User: The target is archaeal elongation factor 1-beta: MSSGGGRVYVVARVFPKGIEVNLEELKKKIGEVLPKEFQLVKIEEEPIAFGLKALKVHVVIPEETTGGTEPLERAISSIDDVSQVEVIYITRMFV

The starting nanobody, numbered sequentially along its chain, is: EVQLVESGGGVVQPGGSLRLSCAASGSISDIVAMYWYRQAAGIERELIATIFISGGTEYVDSVKGRFTISRDNSENTMYLQMNSLRAEDTGLYYCAAETFSDYQERGYWGQGTLVTVSS

Every structure and binding outcome here is predicted, not measured.

Could E58Y cost the binder some of its grip on the target?

Advisor: Yes, the predicted grip loosens sharply. E58, in CDR2, forms a salt bridge with target R7. Tyrosine cannot supply the negative charge, which probably explains why the design has no reliably modelled binding position. The starting nanobody remains the parent sequence.

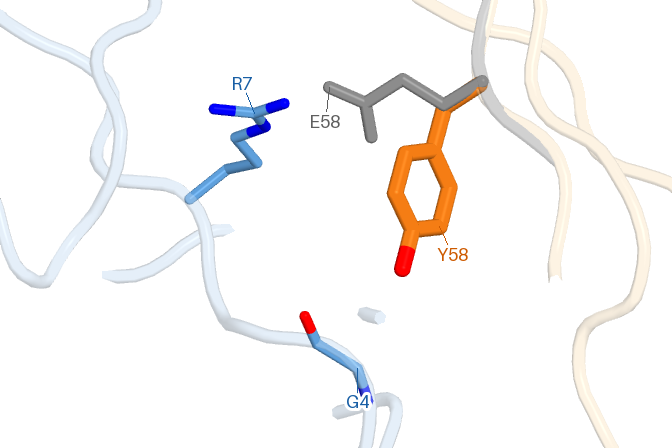
E58Y, overlaid on the parent's pose near target G4 and R7, with the old side chain gray, the new one orange and target residues blue. These views use one predicted model apiece and draw its polar contacts as dashes; the text counts only contacts that most of the models share.

User: Say we put I53V+G107L into the binder. Gain, loss, or no real change in binding?

Advisor: A predicted gain, and this becomes the parent sequence. CDR2 position 53 rests against target V41 with either side chain. In CDR3, G107 only grazes target F94, whereas leucine packs against it. Binder S54 also settles against target Q39, while framework W109 loses its contact with F94. Covering an aromatic ring with leucine plausibly helps, but this design cannot separate the two substitutions.

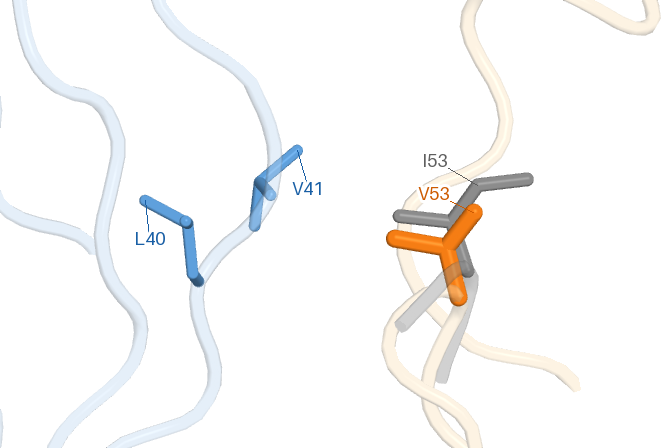
I53V beside target L40 and V41.

User: Categorise G56A: affinity-enhancing, affinity-reducing, or affinity-neutral.

Advisor: Affinity-reducing in the prediction, so G56 stays. This CDR2 residue hardly reaches target Q39 before or after, but binder F52 loses its packing with target V60, and binder S54 its packing with Q39. The loop may need glycine's backbone freedom to place these neighbours.

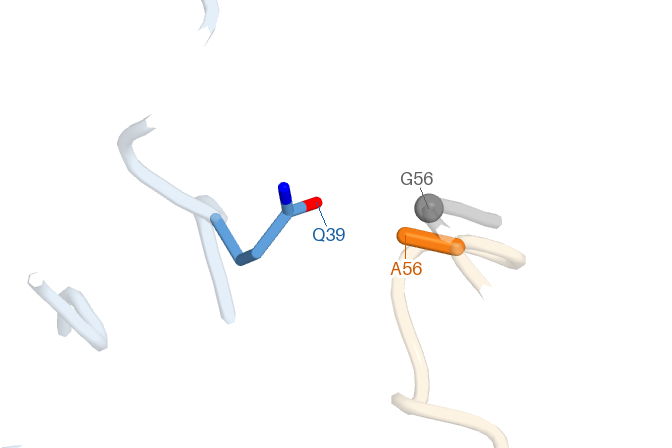
G56A beside target Q39.

User: Which better describes the V53Y design: a stronger binder than the parent sequence, or a weaker one?

Advisor: A weaker one, as modelled. Both side chains lie against target V41, so the contacts do not explain the drop. A compact aliphatic group may simply fit there better than a large ring.

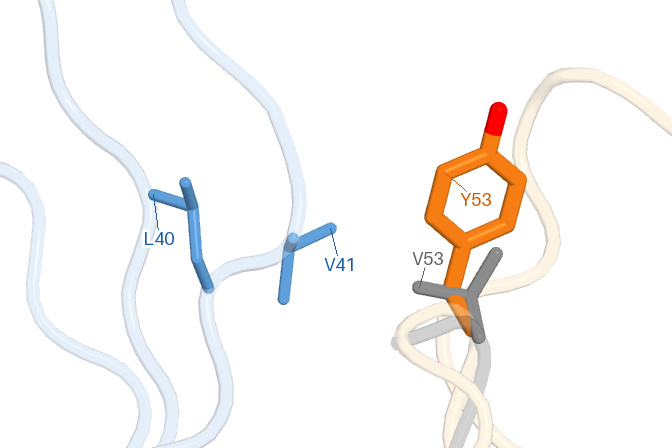
V53Y next to target L40 and V41.

User: Could G56P+Y103F loosen the binder's hold?

Advisor: Yes, the computed hold is far weaker. P56 now presses against target Q39. In CDR3, F103 keeps tyrosine's packing and backbone hydrogen bond with target Y89 and adds target I88, while binder F52 reaches target M93. However, binder V53 leaves target V41, and binder S54 loses both its hydrogen bond and its packing with Q39. Proline may distort CDR2, though neither substitution is tested alone.

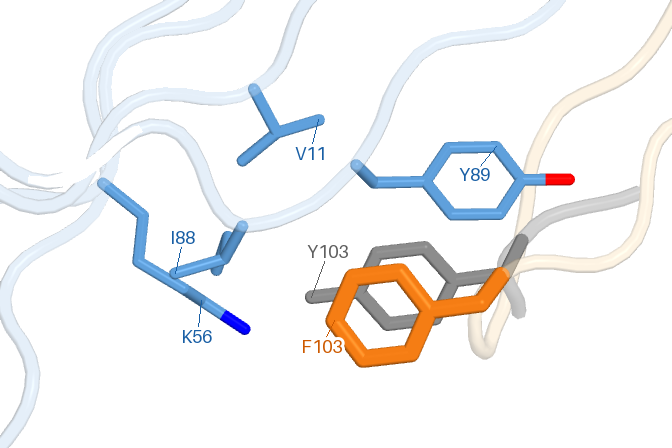
Y103F among target V11, K56, I88 and Y89.

User: Suppose the binder carries V32M. Gain, loss, or no real change?

Advisor: A large predicted loss. V32, in CDR1, sits against target Y9 and V41. Methionine keeps both and extends to target M93, while binder S54 stops packing against target Q39. The longer, more flexible chain may crowd a space that valine already fills.

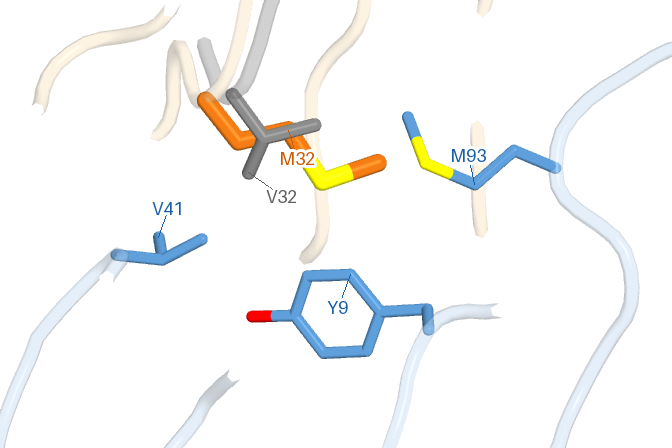
V32M with target Y9, V41 and M93.

User: On the current parent sequence, is E58Y affinity-enhancing, affinity-reducing, or affinity-neutral?

Advisor: Strongly affinity-reducing, by prediction. The salt bridge to target R7 disappears again, and again the binder cannot be placed with confidence. Carrying I53V+G107L does not appear to make up for the missing charge.

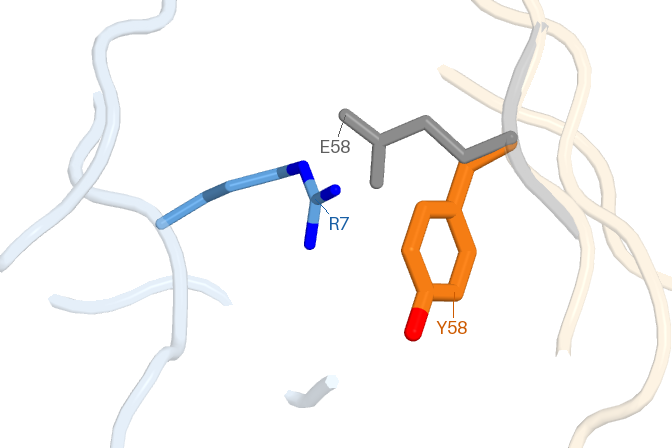
E58Y, overlaid on the parent's pose beside target R7.

User: Is the E105A design a stronger binder than the parent sequence, or a weaker one?

Advisor: A stronger one in the prediction, so E105A is carried forward. E105, in CDR3, lies against target T91 and F94, and alanine keeps only F94. Binder E98 gains a hydrogen bond to the backbone of target V95, and binder L107 now touches V95 too. Meanwhile, binder F52 and F100 lose contact with target V60 and H58, respectively. Removing a charge beside a hydrophobic patch may let the loop sit more comfortably on the target's tail.

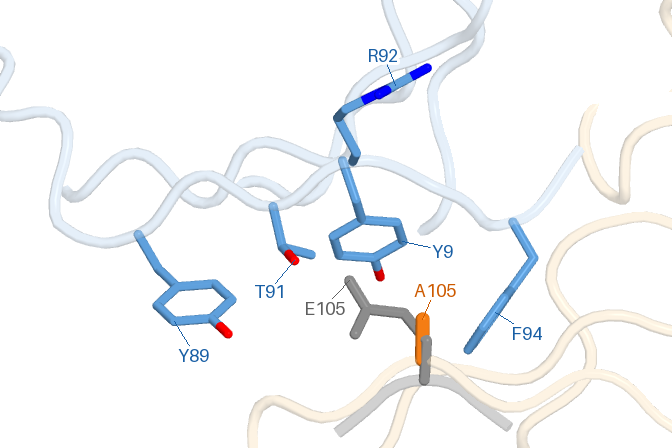
E105A amid target Y9, Y89, T91, R92 and F94.

User: Could A105V cost the binder some grip?

Advisor: No, the modelled grip tightens, and V105 joins the parent sequence. Like alanine, valine contacts target F94, but it offers more nonpolar surface, a likely reason for the gain. Binder F100 regains target H58, and binder E98 trades its hydrogen bond to target V95 for packing.

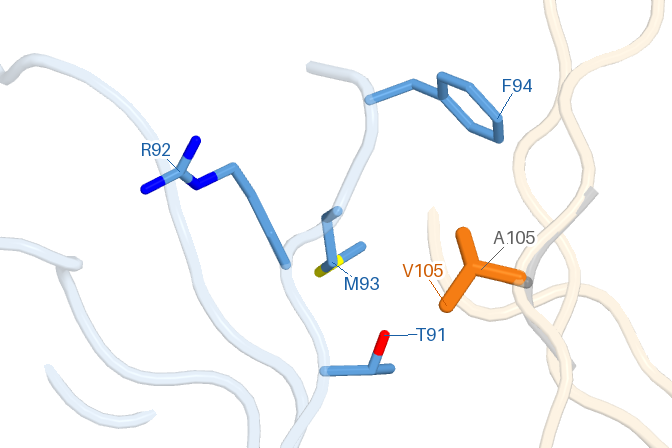
A105V alongside target T91, R92, M93 and F94.

User: Say we introduce S54N+L107G. Gain, loss, or no real change in binding?

Advisor: A large computed loss. In CDR2, N54 keeps the hydrogen bond to target Q39 but shifts its packing to target L40, also bonding to that residue's backbone. Glycine at 107 gives up leucine's packing against target F94 and V95, and merely brushes V95. Binder V105 picks up target Y9 and T91, binder E98 bonds to the V95 backbone, and binder F100 loses target V11. Uncovering the hydrophobic tail may be the cause, but this pair alone cannot establish that.

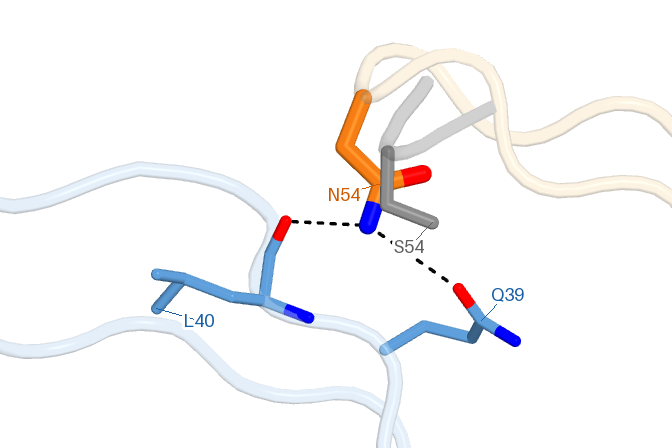
S54N near target Q39 and L40.

User: How would you categorise I28T: enhancing, reducing, or neutral for affinity?

Advisor: Neutral, as predicted, and the parent sequence keeps I28. Neither side chain at this CDR1 position makes a lasting contact with the target, which probably explains the indifference.

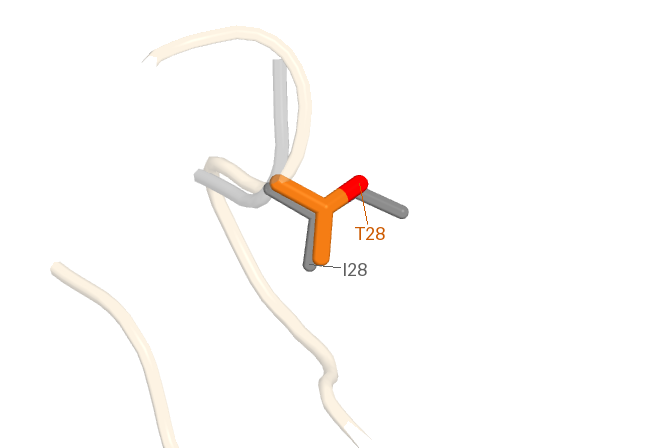
I28T, with no target residue close enough to draw.

User: Does S54N alone make a stronger binder than the parent sequence, or a weaker one?

Advisor: Neither; it is expected to bind about equally, so S54 stays. Asparagine preserves the hydrogen bond to target Q39, though not serine's packing against it. This points to L107G as the main source of the loss in S54N+L107G.

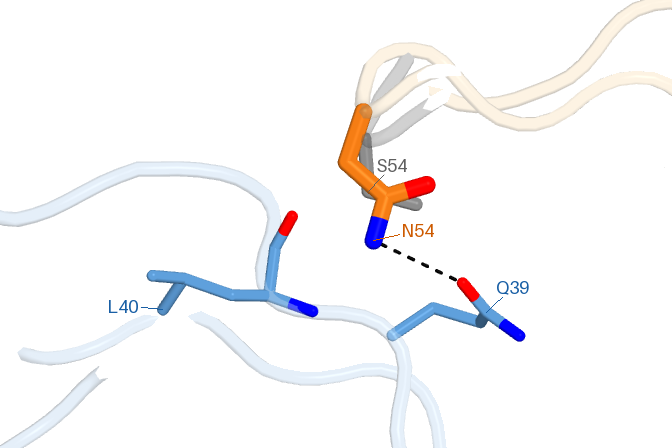
S54N as a single substitution, beside target Q39 and L40.

User: Could F100L weaken the binder's grip?

Advisor: Yes, the predicted grip slackens greatly. F100, in CDR3, nestles among target Y9, V11, H58 and Y89, whereas leucine reaches only the two tyrosines. Binder F52, E98 and Y103 also lose their contacts with target R7, V95 and K56, respectively. The broad aromatic ring seems necessary to span this patch of strands.

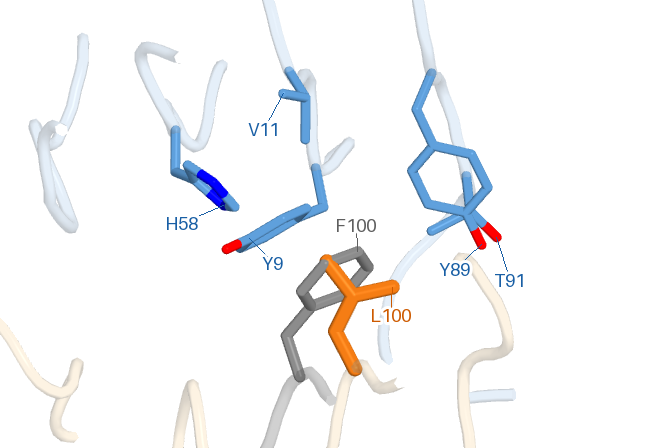
F100L among target Y9, V11, H58, Y89 and T91.

User: Say we build in V105S. Gain, loss, or no real change?

Advisor: A large loss in modelled binding. Serine still touches target F94, but binder E98 and L107 both stop packing against target V95. With valine ahead of alanine, and alanine ahead of glutamate, this suggests that the site prefers nonpolar surface to a hydroxyl or a charge.

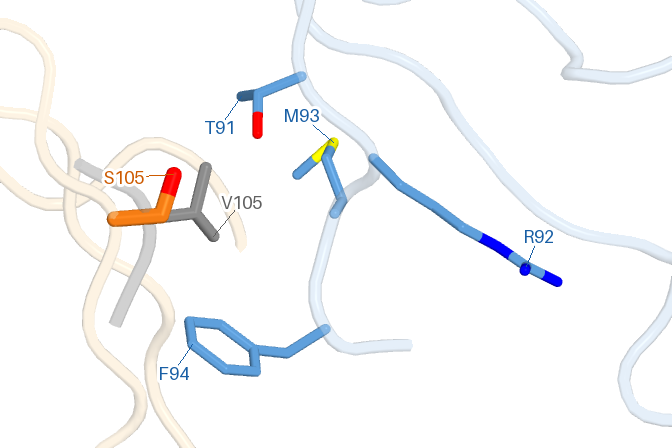
V105S next to target T91, R92, M93 and F94.

User: Categorise F52Y: affinity-enhancing, affinity-reducing, or affinity-neutral.

Advisor: Affinity-reducing, as computed. F52, in CDR2, leans on target R7 and Q39. Tyrosine keeps Q39 and hydrogen-bonds to R7 instead of packing against it. Binder V32 gains target M93, but binder E98 and L107 lose target V95. Accommodating the hydroxyl may shift the binder at a cost that the new bond does not repay.

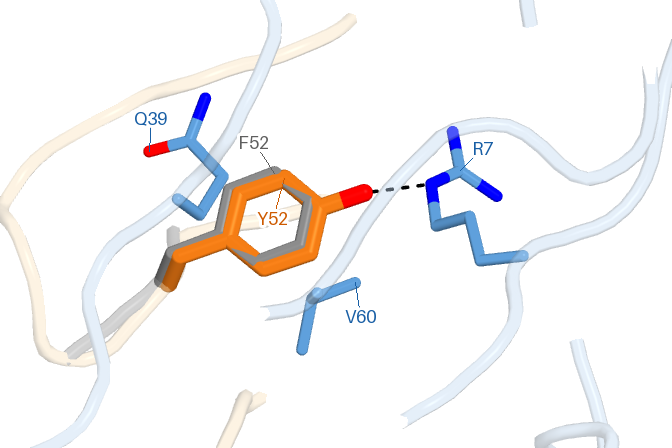
F52Y with target R7, Q39 and V60.

User: Which describes E98L better: stronger than the parent sequence, or weaker?

Advisor: Much weaker, by prediction. E98, in CDR3, lies along target M93, F94 and V95 and accepts a hydrogen bond from the F94 backbone. Leucine cannot make that bond and retains only M93. Binder F52 also loses target R7, and binder L107 loses V95. Although the tail's side chains are hydrophobic, its backbone apparently needs a polar partner.

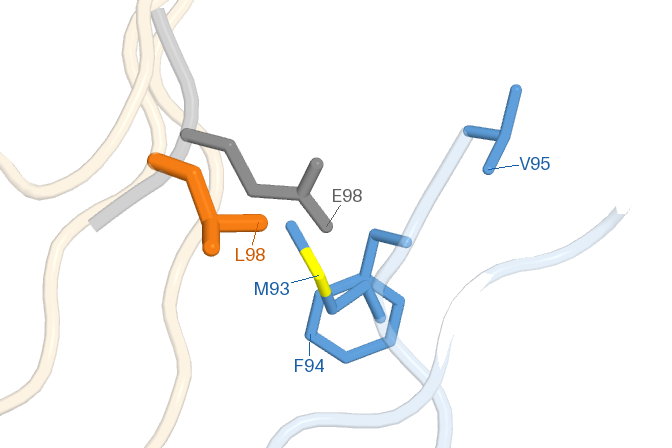
E98L alongside target M93, F94 and V95.

User: Could F52L cost the binder some of its hold?

Advisor: Yes, the expected hold is far looser. Leucine keeps target Q39 but loses target R7, and a new hydrogen bond from binder E98 to the backbone of target V95 does not compensate. Aromatic rings pair well with arginine, which may be why tyrosine costs less here than leucine.

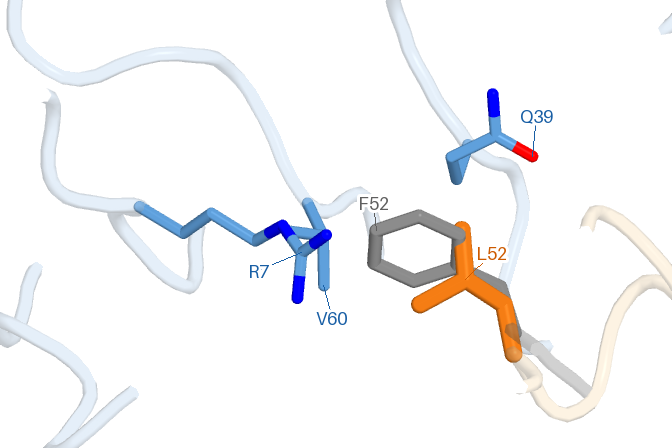
F52L near target R7, Q39 and V60.

User: Suppose we introduce E58F. Gain, loss, or no real change in binding?

Advisor: A large predicted loss, so E58 stays. Phenylalanine makes only glancing contact with target R7, where glutamate forms a salt bridge, although binder F52 gains target V60. As with tyrosine, the missing negative charge is the likely cause.

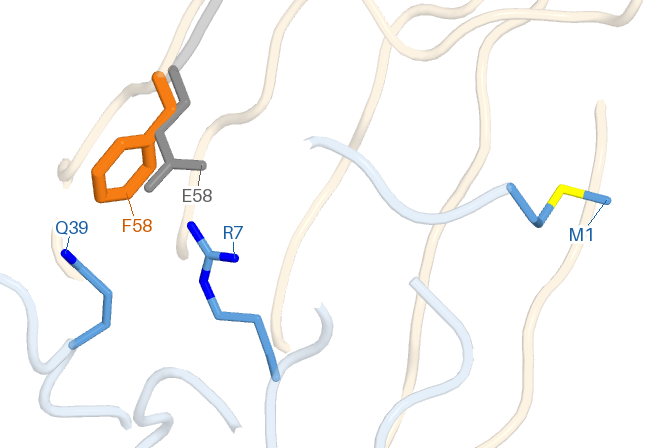
E58F with target M1, R7 and Q39.

User: Which design comes out best overall?

Advisor: The one carrying I53V+E105V+G107L, which has a confidently modelled interface and is predicted to bind far better than the starting nanobody: EVQLVESGGGVVQPGGSLRLSCAASGSISDIVAMYWYRQAAGIERELIATIFVSGGTEYVDSVKGRFTISRDNSENTMYLQMNSLRAEDTGLYYCAAETFSDYQVRLYWGQGTLVTVSS

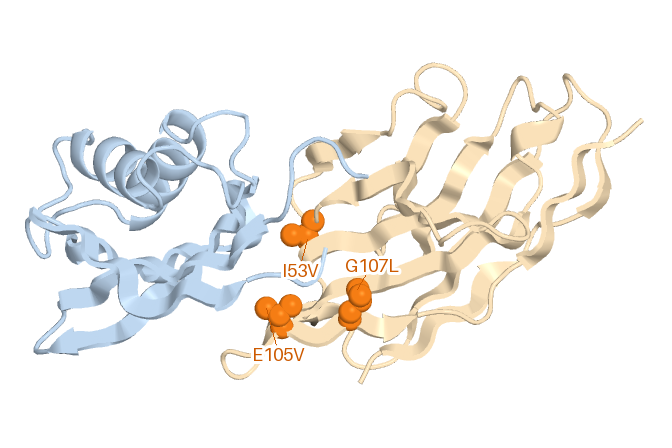
The whole final complex, with the target pale blue, the binder pale orange and the side chains of I53V+E105V+G107L as orange spheres.

User: What does this target want from a binder?

Advisor: The predictions favor nonpolar cover for the target's tail, with binder V105 on F94 and binder L107 on F94 and V95, while binder E98 hydrogen-bonds to the tail's backbone. On the strands, they favor aromatic F100 against target Y9, V11, H58 and Y89, with binder Y103 bonding to target K56 and the Y89 backbone. Target R7 is best served by the binder's acidic E58 and aromatic F52, and target V41 by compact aliphatic residues at binder positions 32 and 53. Either serine or asparagine at binder position 54 supplies the hydrogen bond to target Q39.

In the binder, the predictions argue against extra bulk at 32 or 53, replacing glycine at 56, trading glutamate at 58 or 98 for a hydrophobic residue, and swapping phenylalanine at 52 or 100 for leucine. They also disfavor tyrosine at 52, serine or glutamate at 105, and probably glycine at 107.